# Fitting a helical minibinder to an ABC transporter ATPase

The surface in question belongs to an ABC transporter ATPase from a Saprospiraceae bacterium. It brings together the start of the chain, one side of a helix, a short strand and a segment near the C-terminus, and it mixes nonpolar side chains with polar and charged ones.

The target, possibly one domain of the full protein, is: MLNFIAFPENSRIWIYSSDRIISDDKIPYVHNTIQEFTNSWTSHQQGLVAGGGILHNFFIVLVVNEELNTPGGCSIDKSVHFIQDLGKKLQVDFFNRMMVHYIQNEEVHVIHLEKISEVLKAGVMNENTLFFNSLVSNKKDFINQWLTPLKDSWINKFLE

The starting binder, 63 residues long, is: DFREELERAREVLKDFAEDIKKRGDGNDRARANAIAILKYAIRFFGDYRELRAELERLIREIE

Here is the predicted structure of the unmutated complex.
Amino acid sequence: MLNFIAFPENSRIWIYSSDRIISDDKIPYVHNTIQEFTNSWTSHQQGLVAGGGILHNFFIVLVVNEELNTPGGCSIDKSVHFIQDLGKKLQVDFFNRMMVHYIQNEEVHVIHLEKISEVLKAGVMNENTLFFNSLVSNKKDFINQWLTPLKDSWINKFLE
Amino acid sequence: DFREELERAREVLKDFAEDIKKRGDGNDRARANAIAILKYAIRFFGDYRELRAELERLIREIE
Repeated sequence: MLNFIAFPENSRIWIYSSDRIISDDKIPYVHNTIQEFTNSWTSHQQGLVAGGGILHNFFIVLVVNEELNTPGGCSIDKSVHFIQDLGKKLQVDFFNRMMVHYIQNEEVHVIHLEKISEVLKAGVMNENTLFFNSLVSNKKDFINQWLTPLKDSWINKFLE
Repeated sequence: DFREELERAREVLKDFAEDIKKRGDGNDRARANAIAILKYAIRFFGDYRELRAELERLIREIE
């Protein structure tokens, strides 16, 4: 359920980006599994006000409204284990930091970071190509900066 | 009940889309992200024809 859309702008966000597209037939399973996790997610022996979903067949988004309860280290570790277990079931890797995602022709693509210079030189993409910045950590930044032109992104630092 | 959840989701999604529209044309990133969220909502609420039509209209207004 999309309850996190109503959460405050300072709500905490984690984005986990799959190294391979998750097929449409698996999306209902992933969605329901995320809802089960966020509904049972606790910290300091209390429930967290949490939500989440899967976007673009690639991205798991977890959101916590921290007004009443905040996630401690152990609770965050449980969410990482949840994503690891989900990745095993889906046969994808949500933790490969060398894989980056961009939009081209209204579709989301994934590419290895080391290939970007090559595709830029070939004219396959340009400095204005929109990349997903999965390093955003709150709802305000998620809404405003999750899609970022290559020239303004952290990825630009790894180009010559 | 489920009907009440649908009405709440409808109100939340409508308010979200109107907030995005108020941000002006200089915020293409927020519009693209909002469209992604609204398309995700259509996937899970699209069987409710009035809500689907409203979500599709909201997307067009943001584009």

All structures and outcomes here are predictions, with no measured affinities behind them. Each variant is built on and compared with the parent, meaning the best design so far. Mutations always refer to the binder.

## Variant 1: F44Y

Binder F44, in helix 2, gains a hydroxyl. Its contacts are unknown because the starting design cannot be placed reliably on the target. The mutation is predicted to be tolerated, without benefit. Placement remains uncertain, and the parent stays.

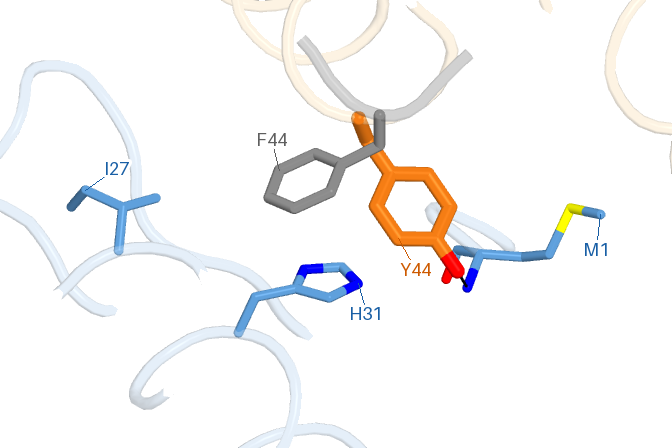
F44Y is shown with the old side chain in gray, the new one in orange, and target M1, I27 and H31 in blue. Dashes in these pictures mark polar contacts in a single prediction; some don't hold up in repeat predictions, and the text doesn't count them.

## Variant 2: N33P+R43E

In helix 2, proline replaces an asparagine and glutamate reverses an arginine's charge. Neither old residue has known partners. The pair is predicted to be neutral and is not kept. No dependable pose emerges, and a neutral pair may hide either two negligible effects or two opposing ones.

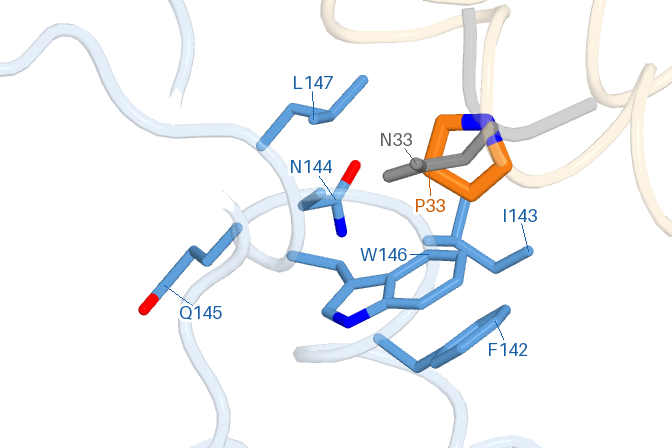
N33P is shown with target F142, I143, W146 and L147.

## Variant 3: I20V+R29Y

Binder I20 in helix 1 loses a carbon, and R29 in helix 2 trades its charge for a ring. Their contacts are likewise undefined. These mutations are predicted to be tolerated but gain nothing, and the binder still lacks a settled position.

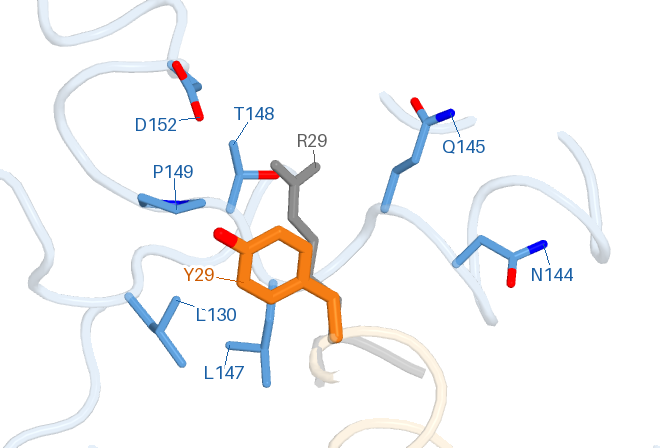
R29Y appears beside target L130, N144, L147 and P149.

## Variant 4: L13F+F44Y

With the parent still unplaced, L13 in helix 1 grows to phenylalanine and F44 again becomes tyrosine. The predicted effect is negligible. The extra bulk produces no clear binding mode, so neither mutation is retained.

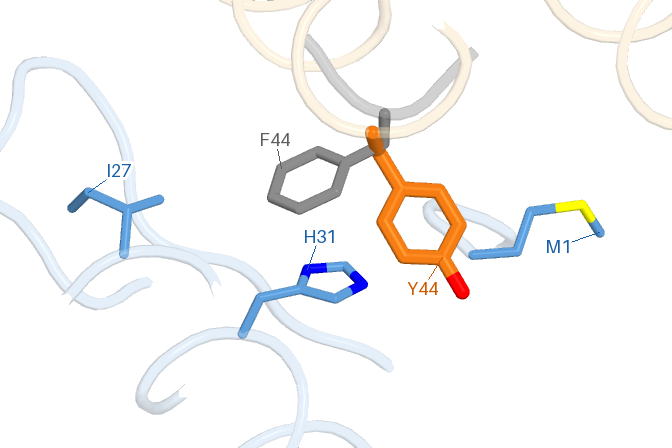
The F44Y half of the pair is drawn with target M1, I27 and H31.

## Variant 5: A30V+F44L

Two helix 2 residues without assignable contacts change size: A30 grows and F44 loses its ring. This too is predicted to be tolerated, leaving the parent as it is. There is no reliable interface to interpret.

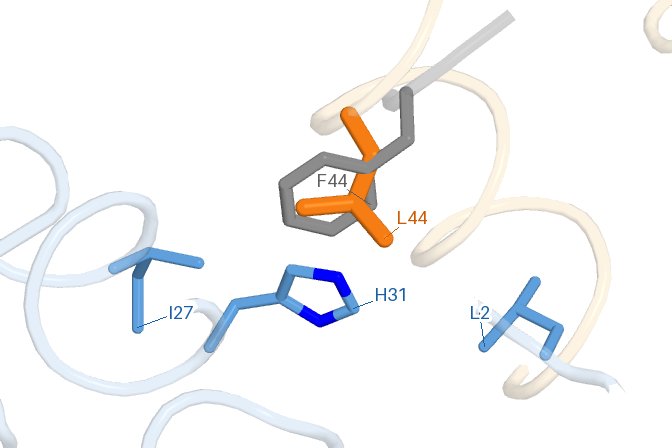
F44L is shown near target L2, I27 and H31.

## Variant 6: V12F

Binder V12, a helix 1 residue with no established partner, becomes aromatic. The mutation is predicted to make little difference and is dropped. The pose remains unresolved, so this tolerance says little about what a docked binder would accept.

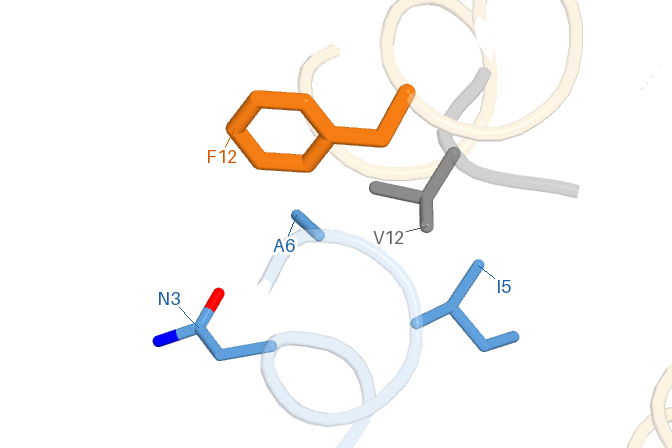
V12F is drawn with target N3, I5 and A6.

## Variant 7: N33P

Binder N33, whose contacts are undefined, becomes proline, this time alone. The mutation is predicted to be advantageous, and the variant becomes the parent.

The binder now has a credible pose, with P33 against target F142, I143 and W146. A compact nonpolar ring probably suits this hydrophobic cluster better than an amide, which needs hydrogen-bond partners when buried. Proline may also shape the early part of helix 2. Since variant 2 differs only by R43E, that charge reversal appears to cancel the benefit.

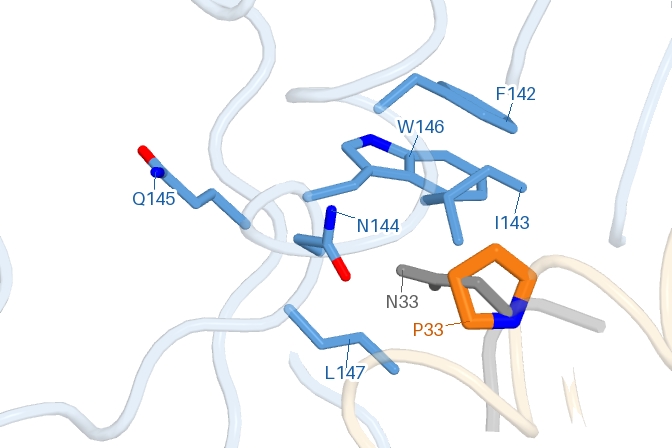
N33P appears alongside the target stretch from F142 to L147.

## Variant 8: Y40N

Binder Y40, in helix 2, lies against target M1, H31, G53, I54 and L55 and hydrogen-bonds to H31. Replacing it with asparagine is predicted to be severely damaging, and the defined pose is lost. Asparagine can form hydrogen bonds, but it is probably too short and polar to fill the ring's place between the target's helix and strand.

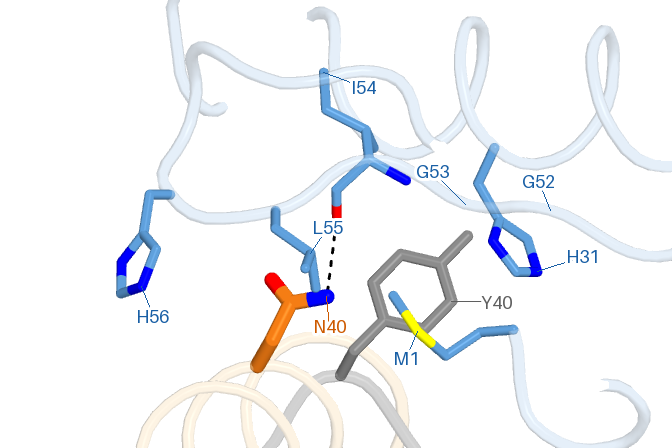
Y40N is shown with target M1, H31 and G52 through H56.

## Variant 9: F16Y

Binder F16, in helix 1, touches target I5 and I143. Adding a hydroxyl is predicted to be damaging and leaves the placement uncertain. The likely cost is burying a polar group between two isoleucines, whose side chains cannot replace its hydrogen bonds to water.

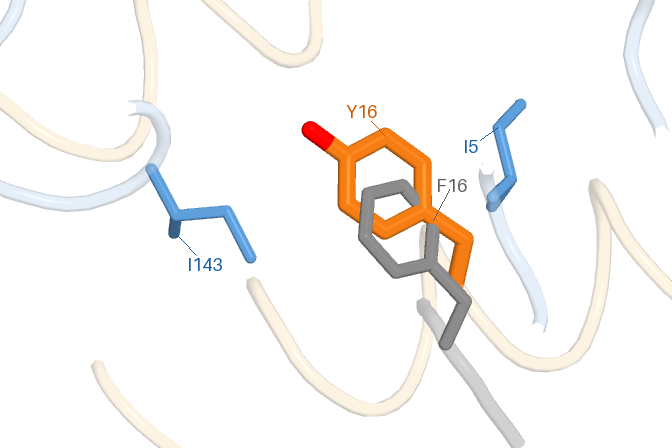
F16Y is drawn with target I5 and I143.

## Variant 10: R43G

Binder R43 forms a salt bridge with target D24, hydrogen-bonds to its backbone and rests on target I27. Glycine here is predicted to be highly damaging, with no trustworthy pose remaining. Removing the side chain forfeits those interactions, and glycine's flexibility may also weaken helix 2.

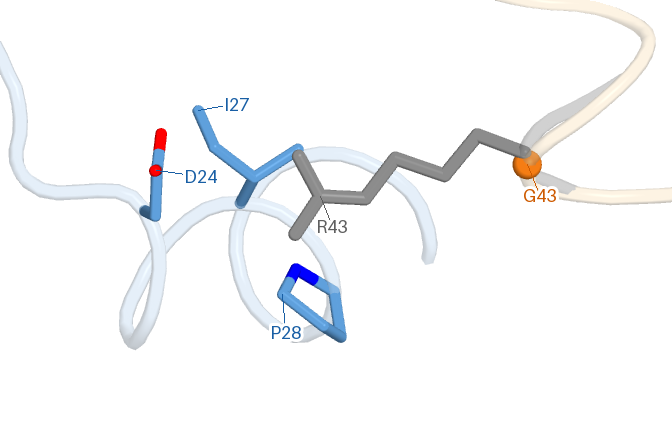
R43G appears with target D24, I27 and P28.

## Variant 11: L13A+Y40F

Binder L13, which contacts target L2 and I5, shrinks to alanine, while Y40 loses the hydroxyl available for bonding to target H31. Together they are predicted to be severely damaging, and the binder can no longer be placed. Lost nonpolar packing, a lost hydrogen bond or both could be responsible, as neither mutation is tested alone.

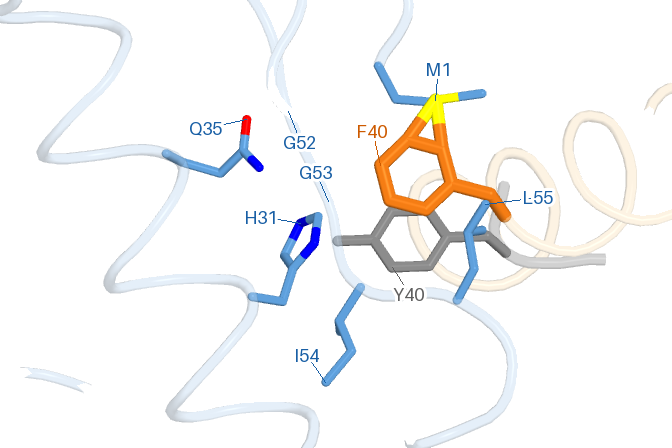
Y40F is shown among target M1, H31, Q35, I54 and L55.

## Variant 12: F16Y+A30G

Binder F16, next to target I5 and I143, again becomes tyrosine, and A30, which only grazes target I143 and N144, becomes glycine. The combination is predicted to be damaging and yields no firm pose. F16Y alone has a similar outcome, so there is no clear case against A30G.

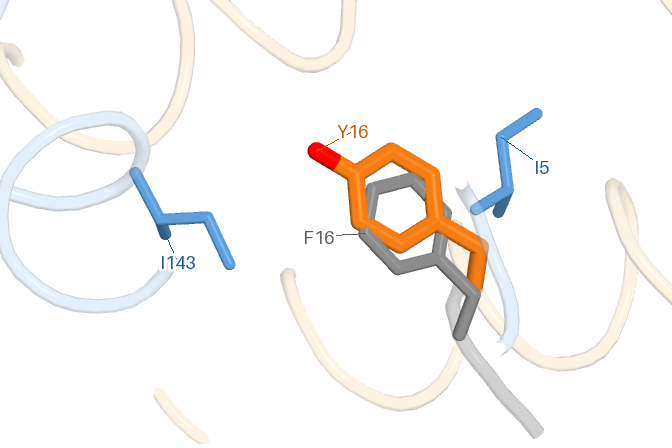
The F16Y mutation of this pair appears with target I5 and I143.

## Variant 13: L13E

Glutamate replaces binder L13 beside target L2 and I5. The change is predicted to be damaging, and the docking becomes ambiguous. A carboxylate is costly to strip of water, and these nonpolar neighbors presumably offer little in return.

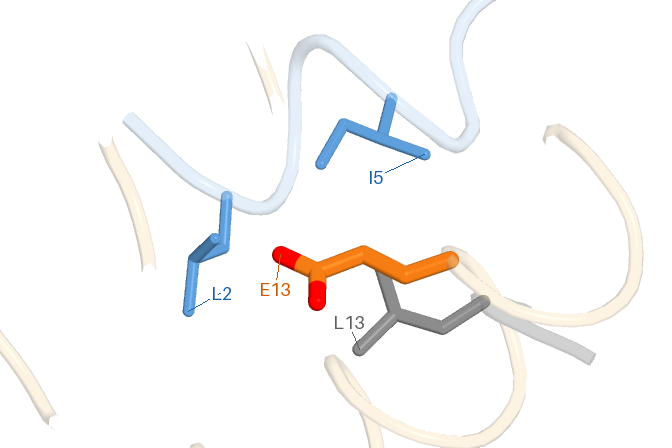
L13E is drawn beside target L2 and I5.

## Variant 14: A36R

Binder A36, in helix 2, sets its methyl group against target H56. Arginine in its place is predicted to be strongly damaging. No reliable pose survives, but crowding is a plausible cause, since a long charged side chain may not fit where the helix passes close to the target.

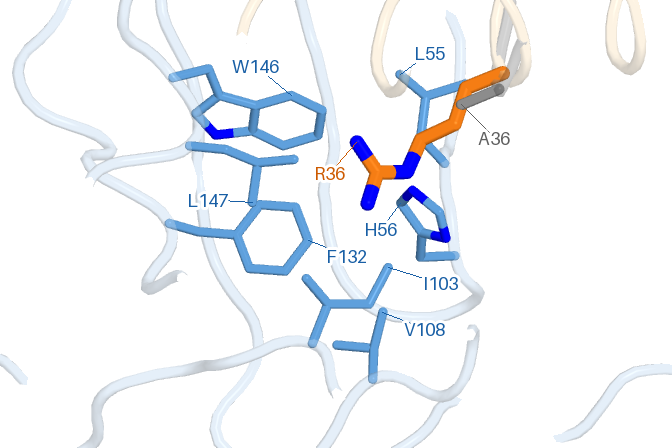
A36R is overlaid on the parent's pose, with target residues including L55, H56, F132 and W146.

## Variant 15: Y40R+R43E

Arginine replaces binder Y40 in its site around target H31 and I54, and glutamate replaces R43 opposite target D24. The pair is predicted to be severely damaging, leaving no convincing placement. Both may contribute: one removes a well-packed ring, and the other turns a salt bridge into likely repulsion. This agrees with variants 8 and 10, though the shares cannot be separated.

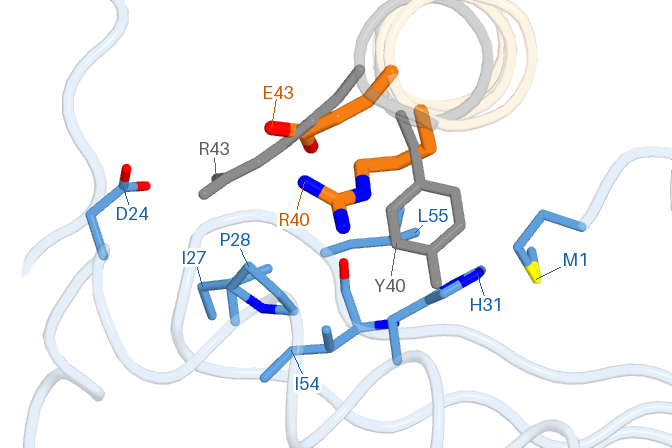
Y40R+R43E is overlaid on the parent's pose, with target D24, I27, H31, I54 and L55.

## Variant 16: F45E

Binder F45, in helix 2, leans on target L2. Changing it to glutamate is predicted to be advantageous, so the parent now carries N33P+F45E.

E45 touches target M1 and L2 and hydrogen-bonds to the backbone of both. Elsewhere, binder R29 gains contact with target L130, while binder L13 loses target L2, binder A36 loses target H56, and binder R43 loses its bond to the target D24 backbone. The new hydrogen bonds probably help outweigh these losses. Compare L13E, also near target L2: glutamate seems useful there only if it can reach backbone donors.

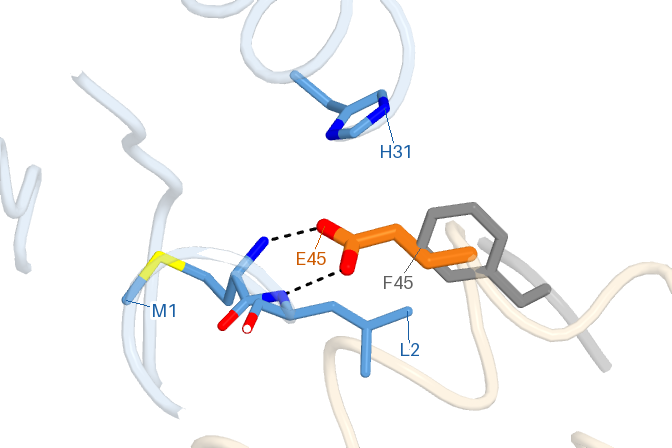
F45E is shown with target M1, L2 and H31.

## Variant 17: D19Y+R23E

In helix 1, D19 becomes tyrosine and R23 becomes glutamate. D19 sits near the like charge of target E9, whereas R23 forms a salt bridge with E9 and a hydrogen bond with target N144. The pair is predicted to be advantageous, and both mutations join the parent.

Y19 hydrogen-bonds to target E9 and packs against it and target I143. E23 touches target N144 and keeps that hydrogen bond, but now places a negative charge near E9. Binder N27, in the loop, also bonds to N144, and binder A36 regains target H56. The tyrosine may more than repay the lost salt bridge, but neither mutation can be credited separately.

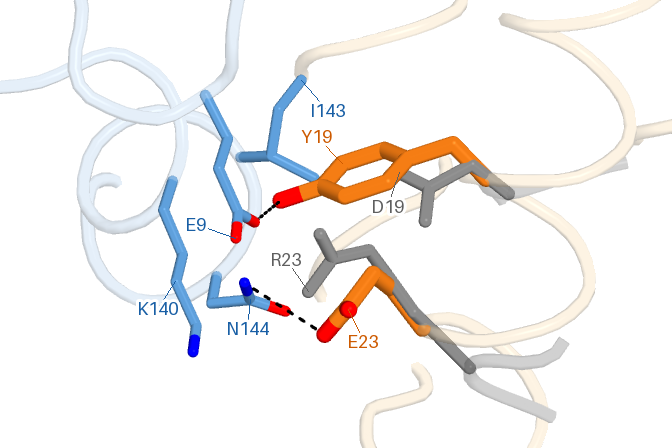
D19Y+R23E appears with target E9, K140, I143 and N144.

## Variant 18: I37L

Binder I37, in helix 2, nestles among target M1, F4, I5, L55 and F142. Its isomer leucine is predicted to be tolerated, with no gain, so the parent keeps isoleucine. L37 retains all those neighbors except L55, and binder L13 loses touch with target I5. This hydrophobic pocket apparently accepts a modest change in branching.

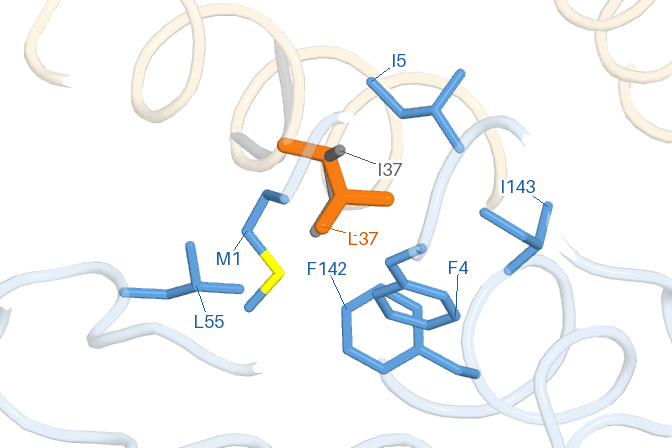
I37L is drawn among target M1, F4, I5, L55 and F142.

## Variant 19: Y19W

Binder Y19 contacts target E9 and I143, with a hydrogen bond to E9. Enlarging it to tryptophan is predicted to be advantageous, and the mutation is kept.

W19 preserves those interactions and also reaches target K139 and K140. Binder F16 exchanges target I143 for target F4 and K139, while binder I37 loses target L55. The indole probably helps by retaining a hydrogen-bond donor while offering a broader face to the lysines' hydrocarbon chains.

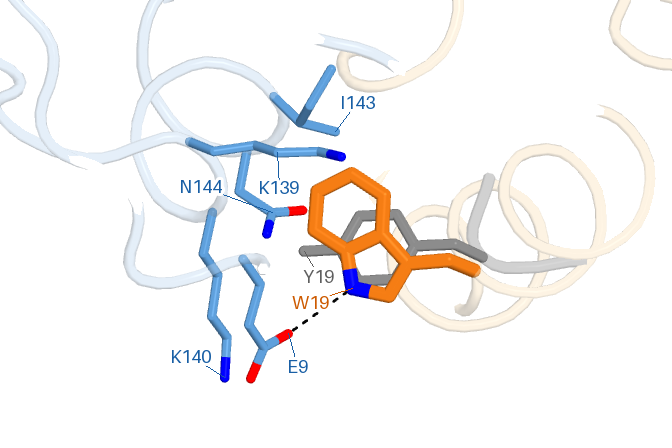
Y19W is shown with target E9, K139, K140, I143 and N144.

## The resulting design: D19W+R23E+N33P+F45E

Variant 19 is the best overall. It is predicted to be far better than the starting design, and its interface is modelled with confidence.

Its sequence is: DFREELERAREVLKDFAEWIKKEGDGNDRARAPAIAILKYAIRFEGDYRELRAELERLIREIE

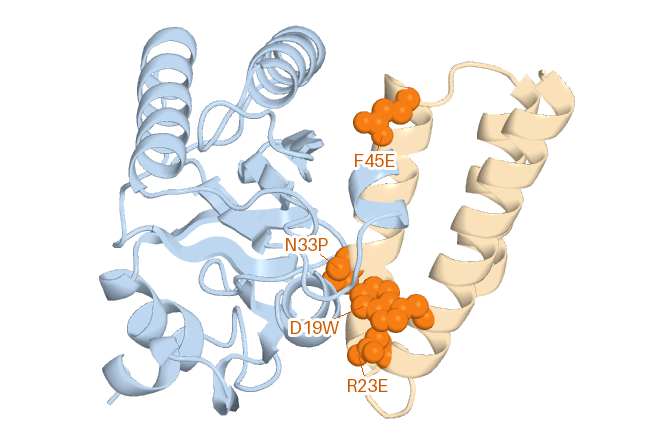
The whole complex shows the target in pale blue and the binder in pale orange, with side chains that differ from the start as orange spheres.

## What this target wants from a binder

The predictions favor a nonpolar center carried largely by binder helix 2. This means proline at 33 against target F142, I143 and W146, isoleucine or leucine at 37, a small residue such as alanine at 36, and tyrosine at 40 to cover the target strand and bond to target H31. From helix 1, binder L13 and F16 add hydrophobic cover around target I5.

Around that center, they favor side chains with specific polar partners: arginine at binder 43 for target D24, glutamate at 45 for the backbone of target M1 and L2, and tryptophan at 19 for target E9 and the nearby lysines. Binder E23 and N27 both bond to target N144, although the value of R23E alone is untested.

The predictions argue against adding a charge or hydroxyl to the nonpolar contacts, as in L13E and F16Y, and against arginine at binder 36. They also disfavor replacing binder Y40 with a short polar residue, and removing or reversing the positive side chain at 43.